Engineer: The target is a bacterial cytidine deaminase: MARALELARGALAAGEPPFGALVVAPDGAILAEATDEVNGRRDMTWHAEVGAVRRACAAAGPDLRGTTLYTTVEPCPMCFTAAWLARVSRVVFGCTMQEVTRATGGAQRELVVAAAWMNARSGAPLDLLGGVLGARCLELFRGR

The starting minibinder is: SPAEALRRVLRRQKDAARAEFRRQLAELRRQFRGTRANRAARAEFAFVSDLAQDSIEKAGGEEFDTPFDLEVFKLTVNNYLRVARKRIAENA

Predicted structure:
């Protein structure tokens, strides 16, 4: 999580939304890192999680069983689906989409469909663990 | 008001769920202590069981406005307990 938070701070400094993500192998090796690049790429789908999963698949094949996705904010439905389709075994996140929406007064547009709800209905739930450095991740949205 | 009545129902259901989750978590902690898990496996179990406990305790200070809020709480804790059960089974 500390590395994901560091990536998110870098994105903020670069004029991107403060989202950071990485995919880690079972042995601790980082397979891929990404930040939101929505503004830089003019692509509303260029979320940190999708970028990290895409790059990890390119590096290690499309099956990411055994890996962990670390991300600063609860994955939205698109990002959760990307991780799930790639068979990511675990998703660890900081703060929730609801917390970010509240902190930004709605300025950060989030599709608040809880990842826990999607996971429970997926038929093949992954390990979904949140609240890790959540306050630190949420602080990046203060004053936005 | 109807909103206040709903919040009272959800609060009662939340508190009942929290009590049941505490019982389940305590039982899973007892079961895990009976395993021969190594240091790494113990750290992994502690990580997940602590998240479950933190979620249960944090909810005590929260007011739920909708049935969906209660459902998400239950699903969140149940997900942590499911992972904890997996760790017990892996080290049985």
């Amino acid at each position: 999580m500390a590395r994901a938070l560091e990536l998110a701070r870098g994105a903020l400094a670069a004029g991107e939304p403060p989202f950071g993500a990485l995919v880690v192998a079972p042995d601790g090796a980082i397979l891929a890192e990404a930040t939101d690049e929505v503004n830089g790429r003019r692509d509303m789908t260029w979320h940190a999680e999708v970028g990290a999963v895409r790059r990890a698949c390119a590096a290690a094949g499309p099956d990411l069983r055994g890996t962990t996705l670390y991300t600063t904010v609860e994955p939205c439905p698109m990002c959760f689906t990307a991780a799930w389709l790639a068979r990511v075994s675990r998703v660890v996140f900081g703060c929730t989409m609801q917390e970010v929406t509240r902190a930004t007064g709605g300025a950060q547009r989030e599709l608040v469909v809880a990842a826990a709800w999607m996971n429970a209905r997926s038929g093949a739930p992954l390990d979904l663990l949140g609240g890790v450095l959540g306050a630190r991740c949420l602080e990046l949205f203060r004053g936005r | 008001s109807p909103a206040e009545a709903l919040r009272r129902v959800l609060r009662r259901q939340k508190d009942a769920a929290r009590a049941e989750f505490r019982r389940q978590l305590a039982e899973l902690r007892r079961q895990f202590r009976g395993t021969r898990a190594n240091r790494a496996a113990r750290a992994e179990f502690a990580f997940v069981s602590d998240l479950a406990q933190d979620s249960i305790e944090k909810a005590g200070g929260e007011e739920f406005d909708t049935p969906f809020d209660l459902e998400v709480f239950k699903l969140t804790v149940n997900n942590y307990l499911r992972v904890a059960r997996k760790r017990i089974a892996e080290n049985a």

How does it sit?

Analyst: Every structure and outcome here is computed, not measured. The binder's helix 3 runs from the target's Trp117 and Arg121 along the strand spanning Asp127 to Gly130. Helix 2 rests against the target's Leu129 and Val132, with salt bridges to Arg90 and Glu99.

Engineer: Take F68W/E71L/N79S/R82I. The binder's Phe68 and Glu71 meet target Trp117, with Glu71 also pairing with Arg121. Asn79 hydrogen-bonds to target Asn119 and the Leu128 backbone, and Arg82 engages Pro125 through Asp127. Does this mutant bind better or worse?

Analyst: Far worse in the prediction, with no reliable pose. Losing polar side chains probably matters, but no substitution can be singled out.

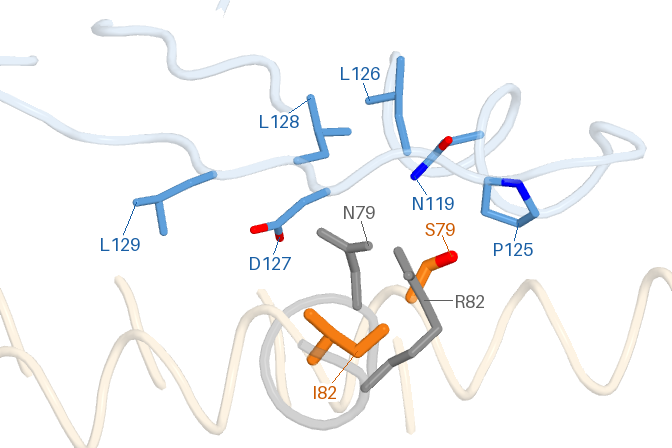
N79S/R82I near target Asn119 and Pro125 through Leu129, with old side chains gray, new ones orange and target residues blue. Dashes in these pictures mark polar contacts in a single prediction; the discussion ignores those that don't recur across predictions.

Engineer: Binder Glu44 pairs with target Arg90, and Thr76 grazes target Ala116. Does E44D/T76L weaken the interaction?

Analyst: Yes, it is predicted to, and the binder's placement becomes uncertain. The shorter acid or the bulkier leucine could be responsible.

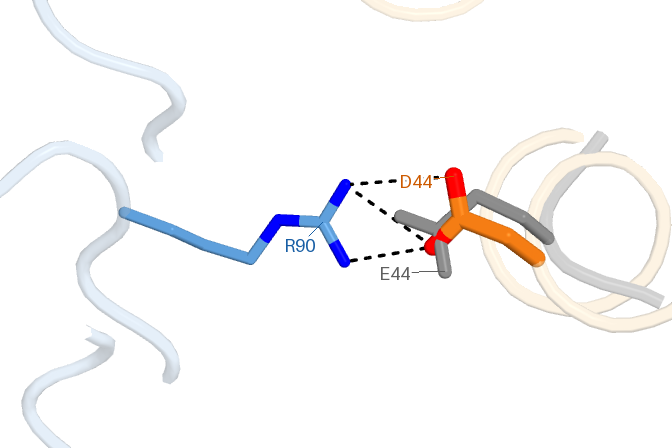
E44D beside target Arg90.

Engineer: Binder Tyr80 lies on target Leu129 and hydrogen-bonds to the Gly130 backbone. Does Y80S favor binding or disfavor it?

Analyst: It disfavors predicted binding. No dependable pose emerges, but serine is probably too short for either role.

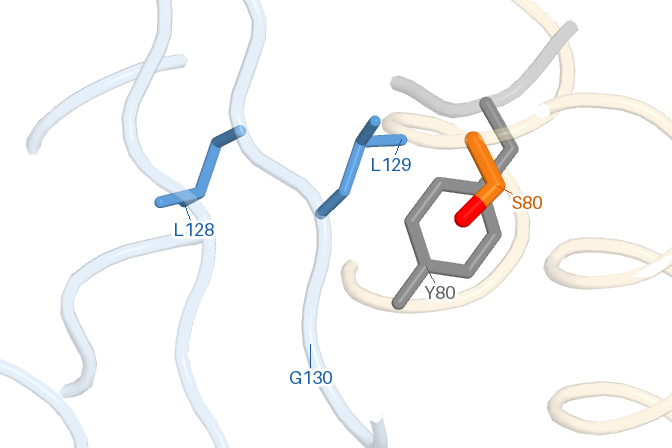
Y80S beside target Leu128, Leu129 and Gly130.

Engineer: Binder Phe47 covers target Leu129 and Val132. Is F47V a downgrade?

Analyst: Yes, a computed downgrade, with the binder's position unresolved. Short, branched valine may not reach this hydrophobic patch.

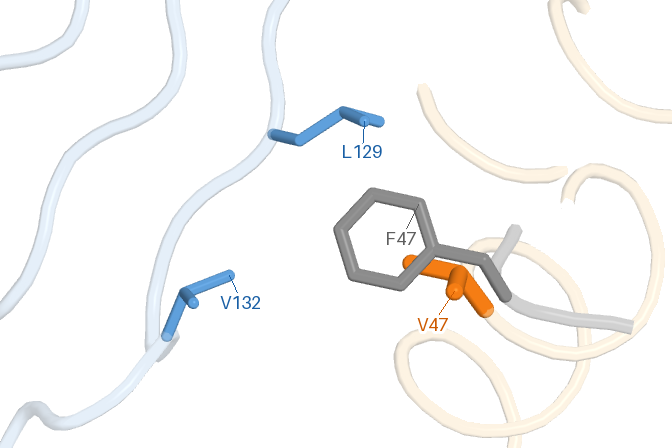
F47V beside target Leu129 and Val132.

Engineer: Binder Arg87 pairs with target Asp127 but sits near the target's positive Arg90. Does R87H weaken or strengthen the association?

Analyst: Neither, as modelled. His87 makes no lasting contact, so the lost attraction and relieved repulsion may cancel.

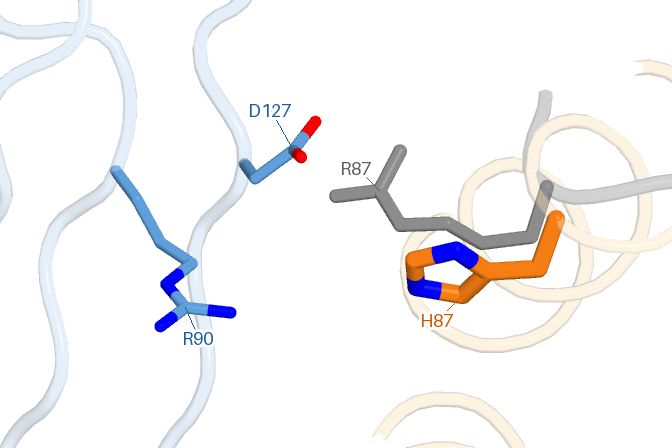
R87H near target Arg90 and Asp127.

Engineer: R87Y replaces that same arginine. Does this mutant bind the target more tightly or less?

Analyst: Predicted binding is about the same. Tyr87 hydrogen-bonds to target Arg90 but gives up the Asp127 bridge, apparently an even trade. The starting design remains the template.

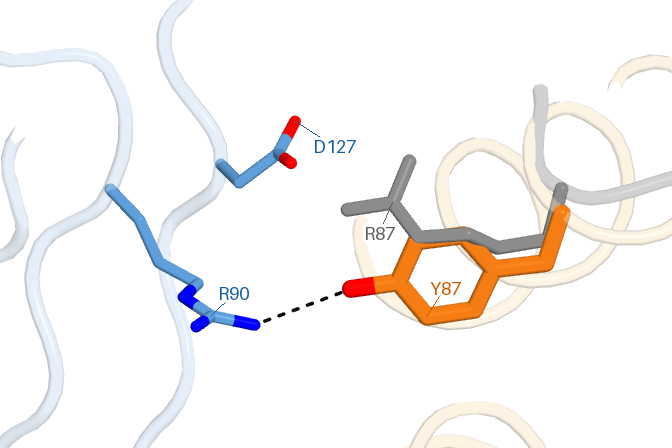
R87Y near target Arg90 and Asp127.

Engineer: Does E44D alone, shortening the partner of target Arg90, weaken the interaction?

Analyst: No, the modelled interaction tightens, and this becomes the template. Asp44 keeps the bridge. Binder Leu75 gains contact with target Ala116, while Arg82 loses its bonds to target Leu126 and Asp127. The binder may settle differently, though these contacts don't clearly explain the gain. The result points to T76L as the earlier pair's problem.

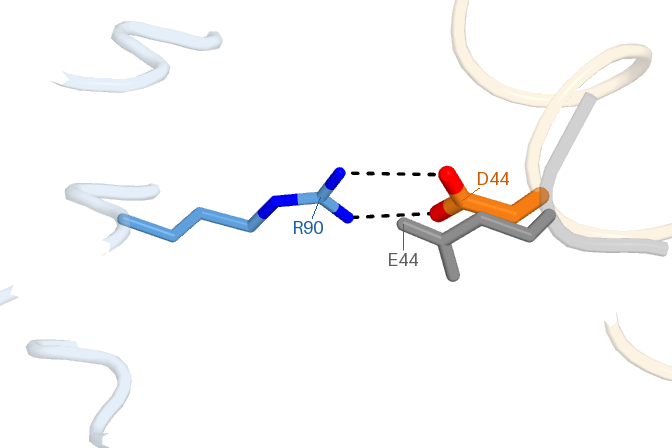
E44D beside target Arg90.

Engineer: Binder Asp44 now pairs with target Arg90, and Asp69 just brushes target Gln98. Does D44E/D69E favor binding?

Analyst: It is predicted to disfavor it. Glu44 retains the bridge, and Glu69 finds no stable partner. Undoing E44D plausibly contributes, but D69E's share is unknown.

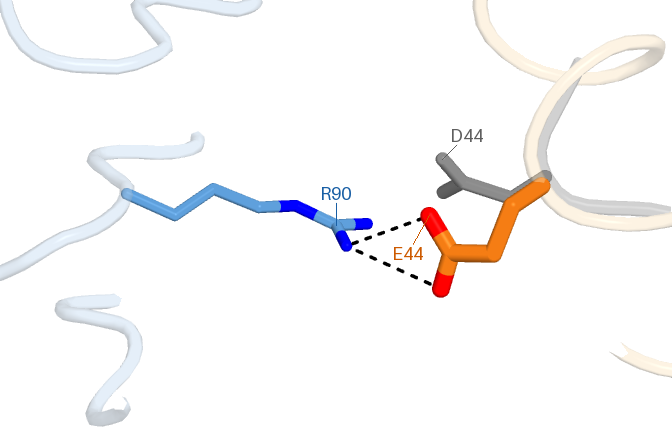
D44E beside target Arg90.

Engineer: Binder Phe68, initially against target Trp117, has no consistent contact in this template. Is F68Y a downgrade?

Analyst: No, a predicted upgrade, and it is carried forward. Tyr68 hydrogen-bonds to the backbone of target Ala114, and binder Leu51 picks up target Val132. The added hydroxyl probably anchors an otherwise loose ring.

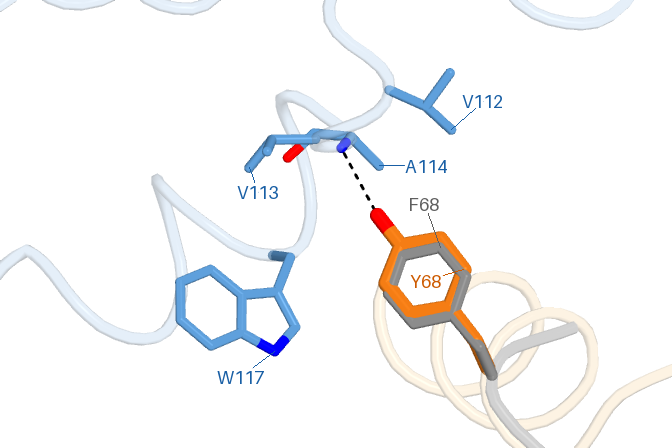
F68Y near target Val112, Val113, Ala114 and Trp117.

Engineer: Consider D44E/K74L/L75D/V83I. In the binder, Asp44 pairs with target Arg90, Lys74 has no regular partner, Leu75 touches target Ala116 and Trp117, and Val83 touches target Asp127. Does the association weaken or strengthen?

Analyst: It strengthens in the prediction, giving a new template. Asp75 sits against target Ala116, Trp117 and Ala120 and forms a salt bridge with Arg121. Ile83 extends to target Leu129, while binder Val72 gains target Trp117 and Asn79 regains target Leu128. Glu44 and Leu74 make no persistent contact, and Leu51 leaves target Val132. An acid beside Arg121 and fuller packing on the strand are plausible causes, but neither is isolated.

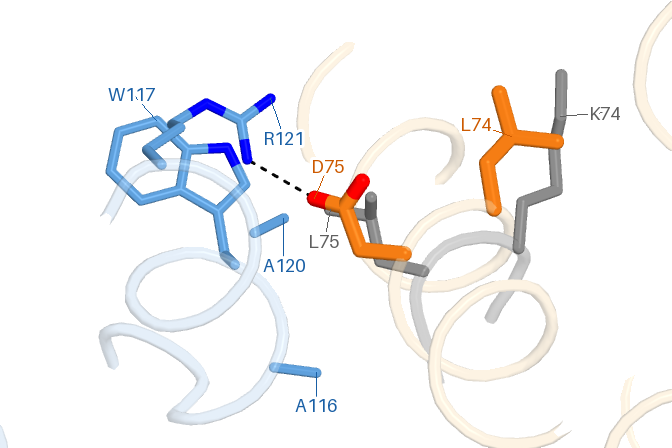
L75D/K74L with target Ala116, Trp117, Ala120 and Arg121.

Engineer: Binder Arg82 rests on target Pro125 and hydrogen-bonds to the Leu126 backbone, while Lys86 pairs with target Asp127. Does R82K/K86H bind better or worse?

Analyst: Predicted binding drops sharply. Lys82 only skims Pro125, His86 loses the bridge, and binder Asn79 stops packing against target Leu128. Lysine lacks arginine's broad hydrogen-bonding head, and histidine is short and mostly neutral, so either could loosen the hold here.

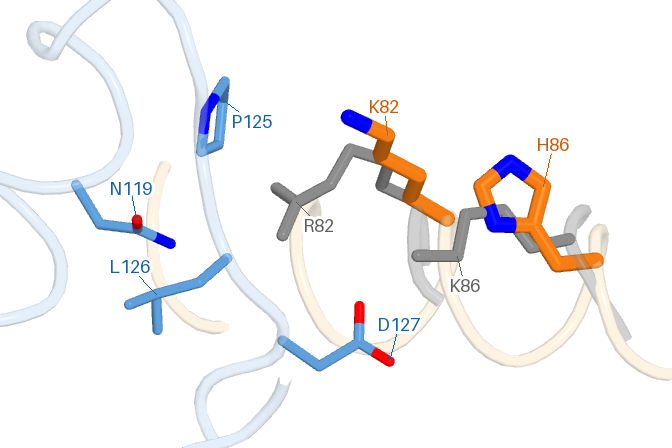
R82K/K86H near target Asn119, Pro125, Leu126 and Asp127.

Engineer: Binder Lys58 now scarcely reaches target Glu99, binder Asp69 and Leu74 lack stable contacts, and Ile83 touches target Asp127 and Leu129. Does K58D/D69E/L74K/I83V weaken the interaction?

Analyst: Yes, the computed interaction weakens. Val83 loses Leu129, and the other new residues have no firm partners. Binder Arg82 loses its backbone bond, although Asn79 gains a bond to target Asn119. Reduced packing or an acid near Glu99 might be the cost.

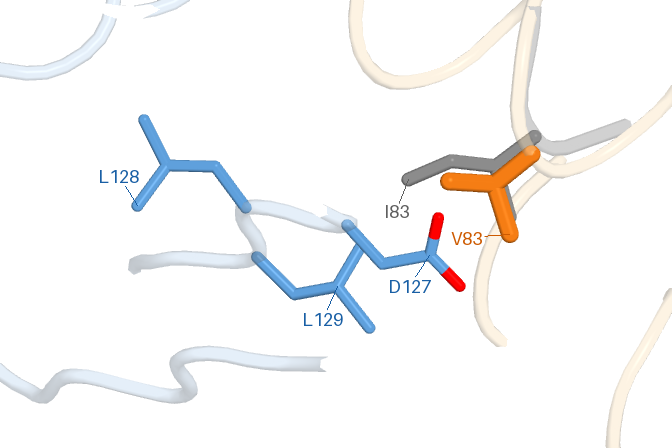
I83V beside target Asp127, Leu128 and Leu129.

Engineer: Binder Tyr80 still meets target Leu129 and the Gly130 backbone. Does Y80F favor binding or disfavor it?

Analyst: It strongly disfavors modelled binding. Phe80 stays on Leu129 but cannot bond to Gly130. Binder Phe47 loses target Leu129 and Asn79 loses target Leu128, though Asn79 gains target Asn119 and Glu44 regains target Arg90. Since only a hydroxyl is removed, its bond probably helps align the binder along the strand.

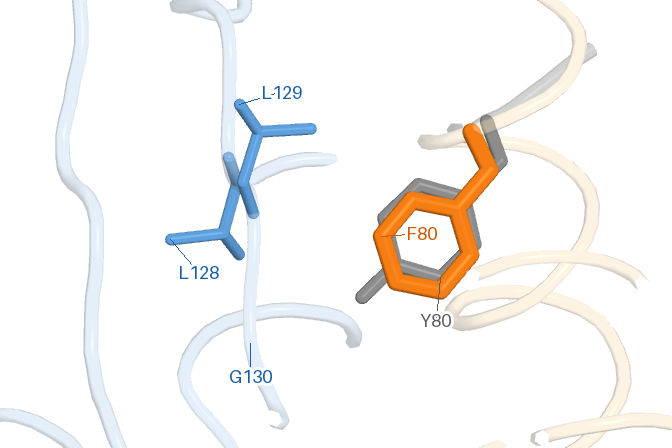
Y80F beside target Leu128, Leu129 and Gly130.

Engineer: Binder Phe47 covers target Leu129 and Val132, and Arg87 still pairs with target Asp127 close to Arg90. Should F47L/R87T count as a downgrade?

Analyst: No, it is a predicted upgrade and becomes the template. Leu47 keeps only Leu129, Thr87 has no sustained contact, and binder Ile83 loses Leu129. Glu44 recovers its bridge with target Arg90. Removing a nearby positive charge may help that pairing, while leucine may reach where valine cannot, but their contributions aren't separable.

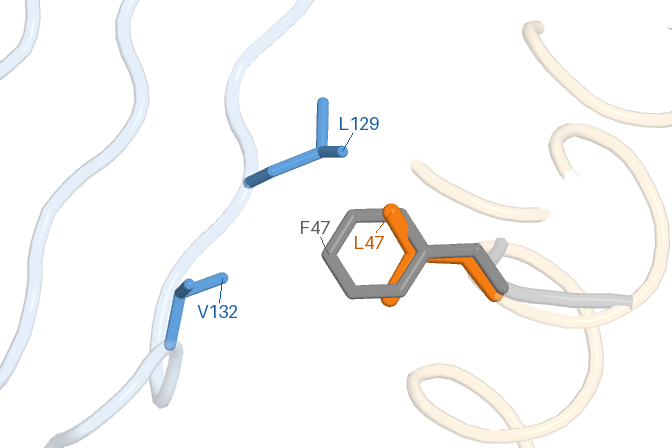
F47L beside target Leu129 and Val132.

Engineer: Binder Ala46 has no regular contact with the target. Does A46R weaken or strengthen the association?

Analyst: It is expected to do neither, so the template stays. Arg46 also finds no partner, probably because it lies outside the interface.

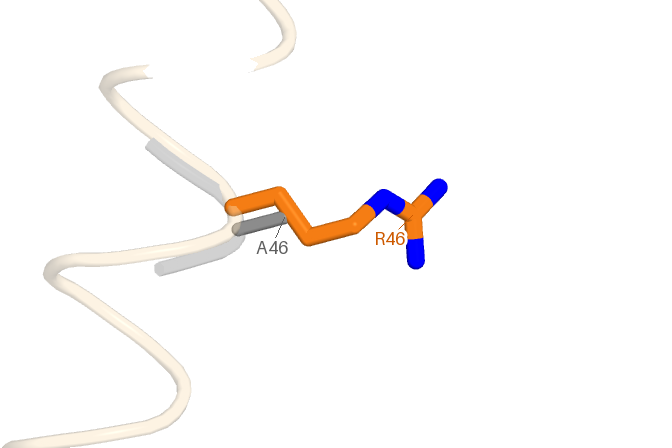
A46R, with no target residue close enough to draw.

Engineer: Now V48M/Y68G/N79I/I83H. In the binder, Val48 grazes target Leu129, Tyr68 holds target Ala114 and Trp117, Asn79 bonds to the target's Leu128 backbone, and Ile83 touches target Asp127. Better or worse?

Analyst: Far worse by prediction, with no trustworthy placement. Glycine removes the ring and its hydroxyl, and isoleucine cannot replace asparagine's hydrogen bonding. Both are plausible causes, though the individual effects are unknown.

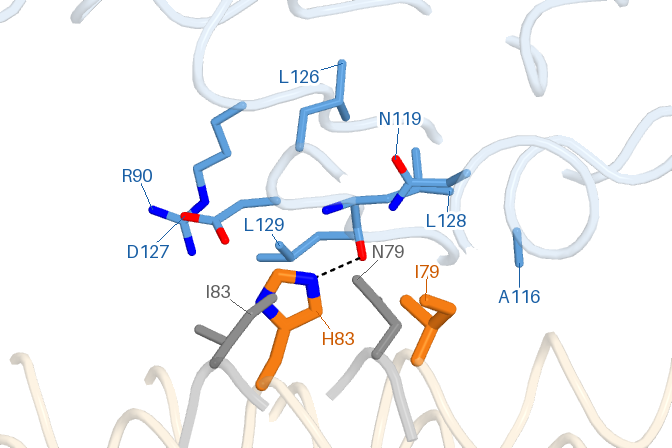
N79I/I83H near target Arg90, Ala116, Asn119 and Leu126 through Leu129.

Engineer: Which design is best overall?

Analyst: The one carrying F47L/F68Y/K74L/L75D/V83I/R87T, with position 44 back to glutamate. Its predicted binding is far better than the start's, and its interface is modelled with confidence.

Its sequence is: SPAEALRRVLRRQKDAARAEFRRQLAELRRQFRGTRANRAARAEFALVSDLAQDSIEKAGGEEFDTPYDLEVFLDTVNNYLRIARKTIAENA

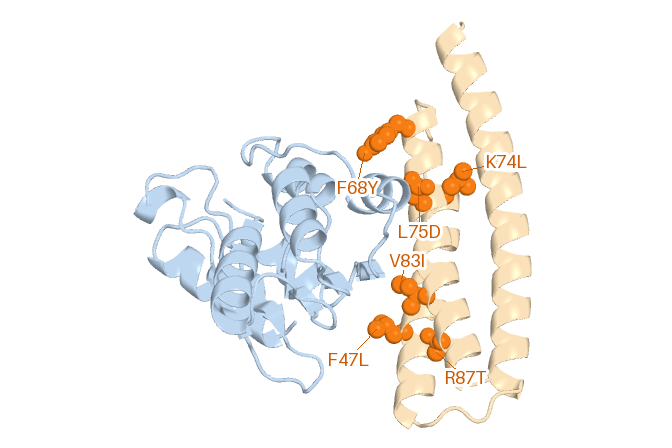
The final complex, with the target pale blue, the binder pale orange and side chains that differ from the start as orange spheres.

Engineer: What does this target want from a binder?

Analyst: The predictions favor hydrogen bonds to its exposed backbone, surrounded by packing. The clearest evidence is for the binder's tyrosines, Tyr80 reaching target Gly130 and Tyr68 reaching target Ala114, each preferred over phenylalanine.

Grouped substitutions give less certain support to binder Asn79 against target Leu128, binder Arg82 and Lys86 around target Leu126 and Asp127, binder Asp75 alongside Glu71 at target Arg121, and isoleucine at 83. On helix 2, the predictions favor leucine or phenylalanine at 47 against target Leu129. An acid at 44 can pair with target Arg90, with aspartate preferred in the starting background. Binder positions 46 and 87 appear tolerant.

The predictions argue against losing Tyr80's hydroxyl, shrinking position 47 to valine, stripping the polar side chains that face the strand and, probably, placing leucine at 76.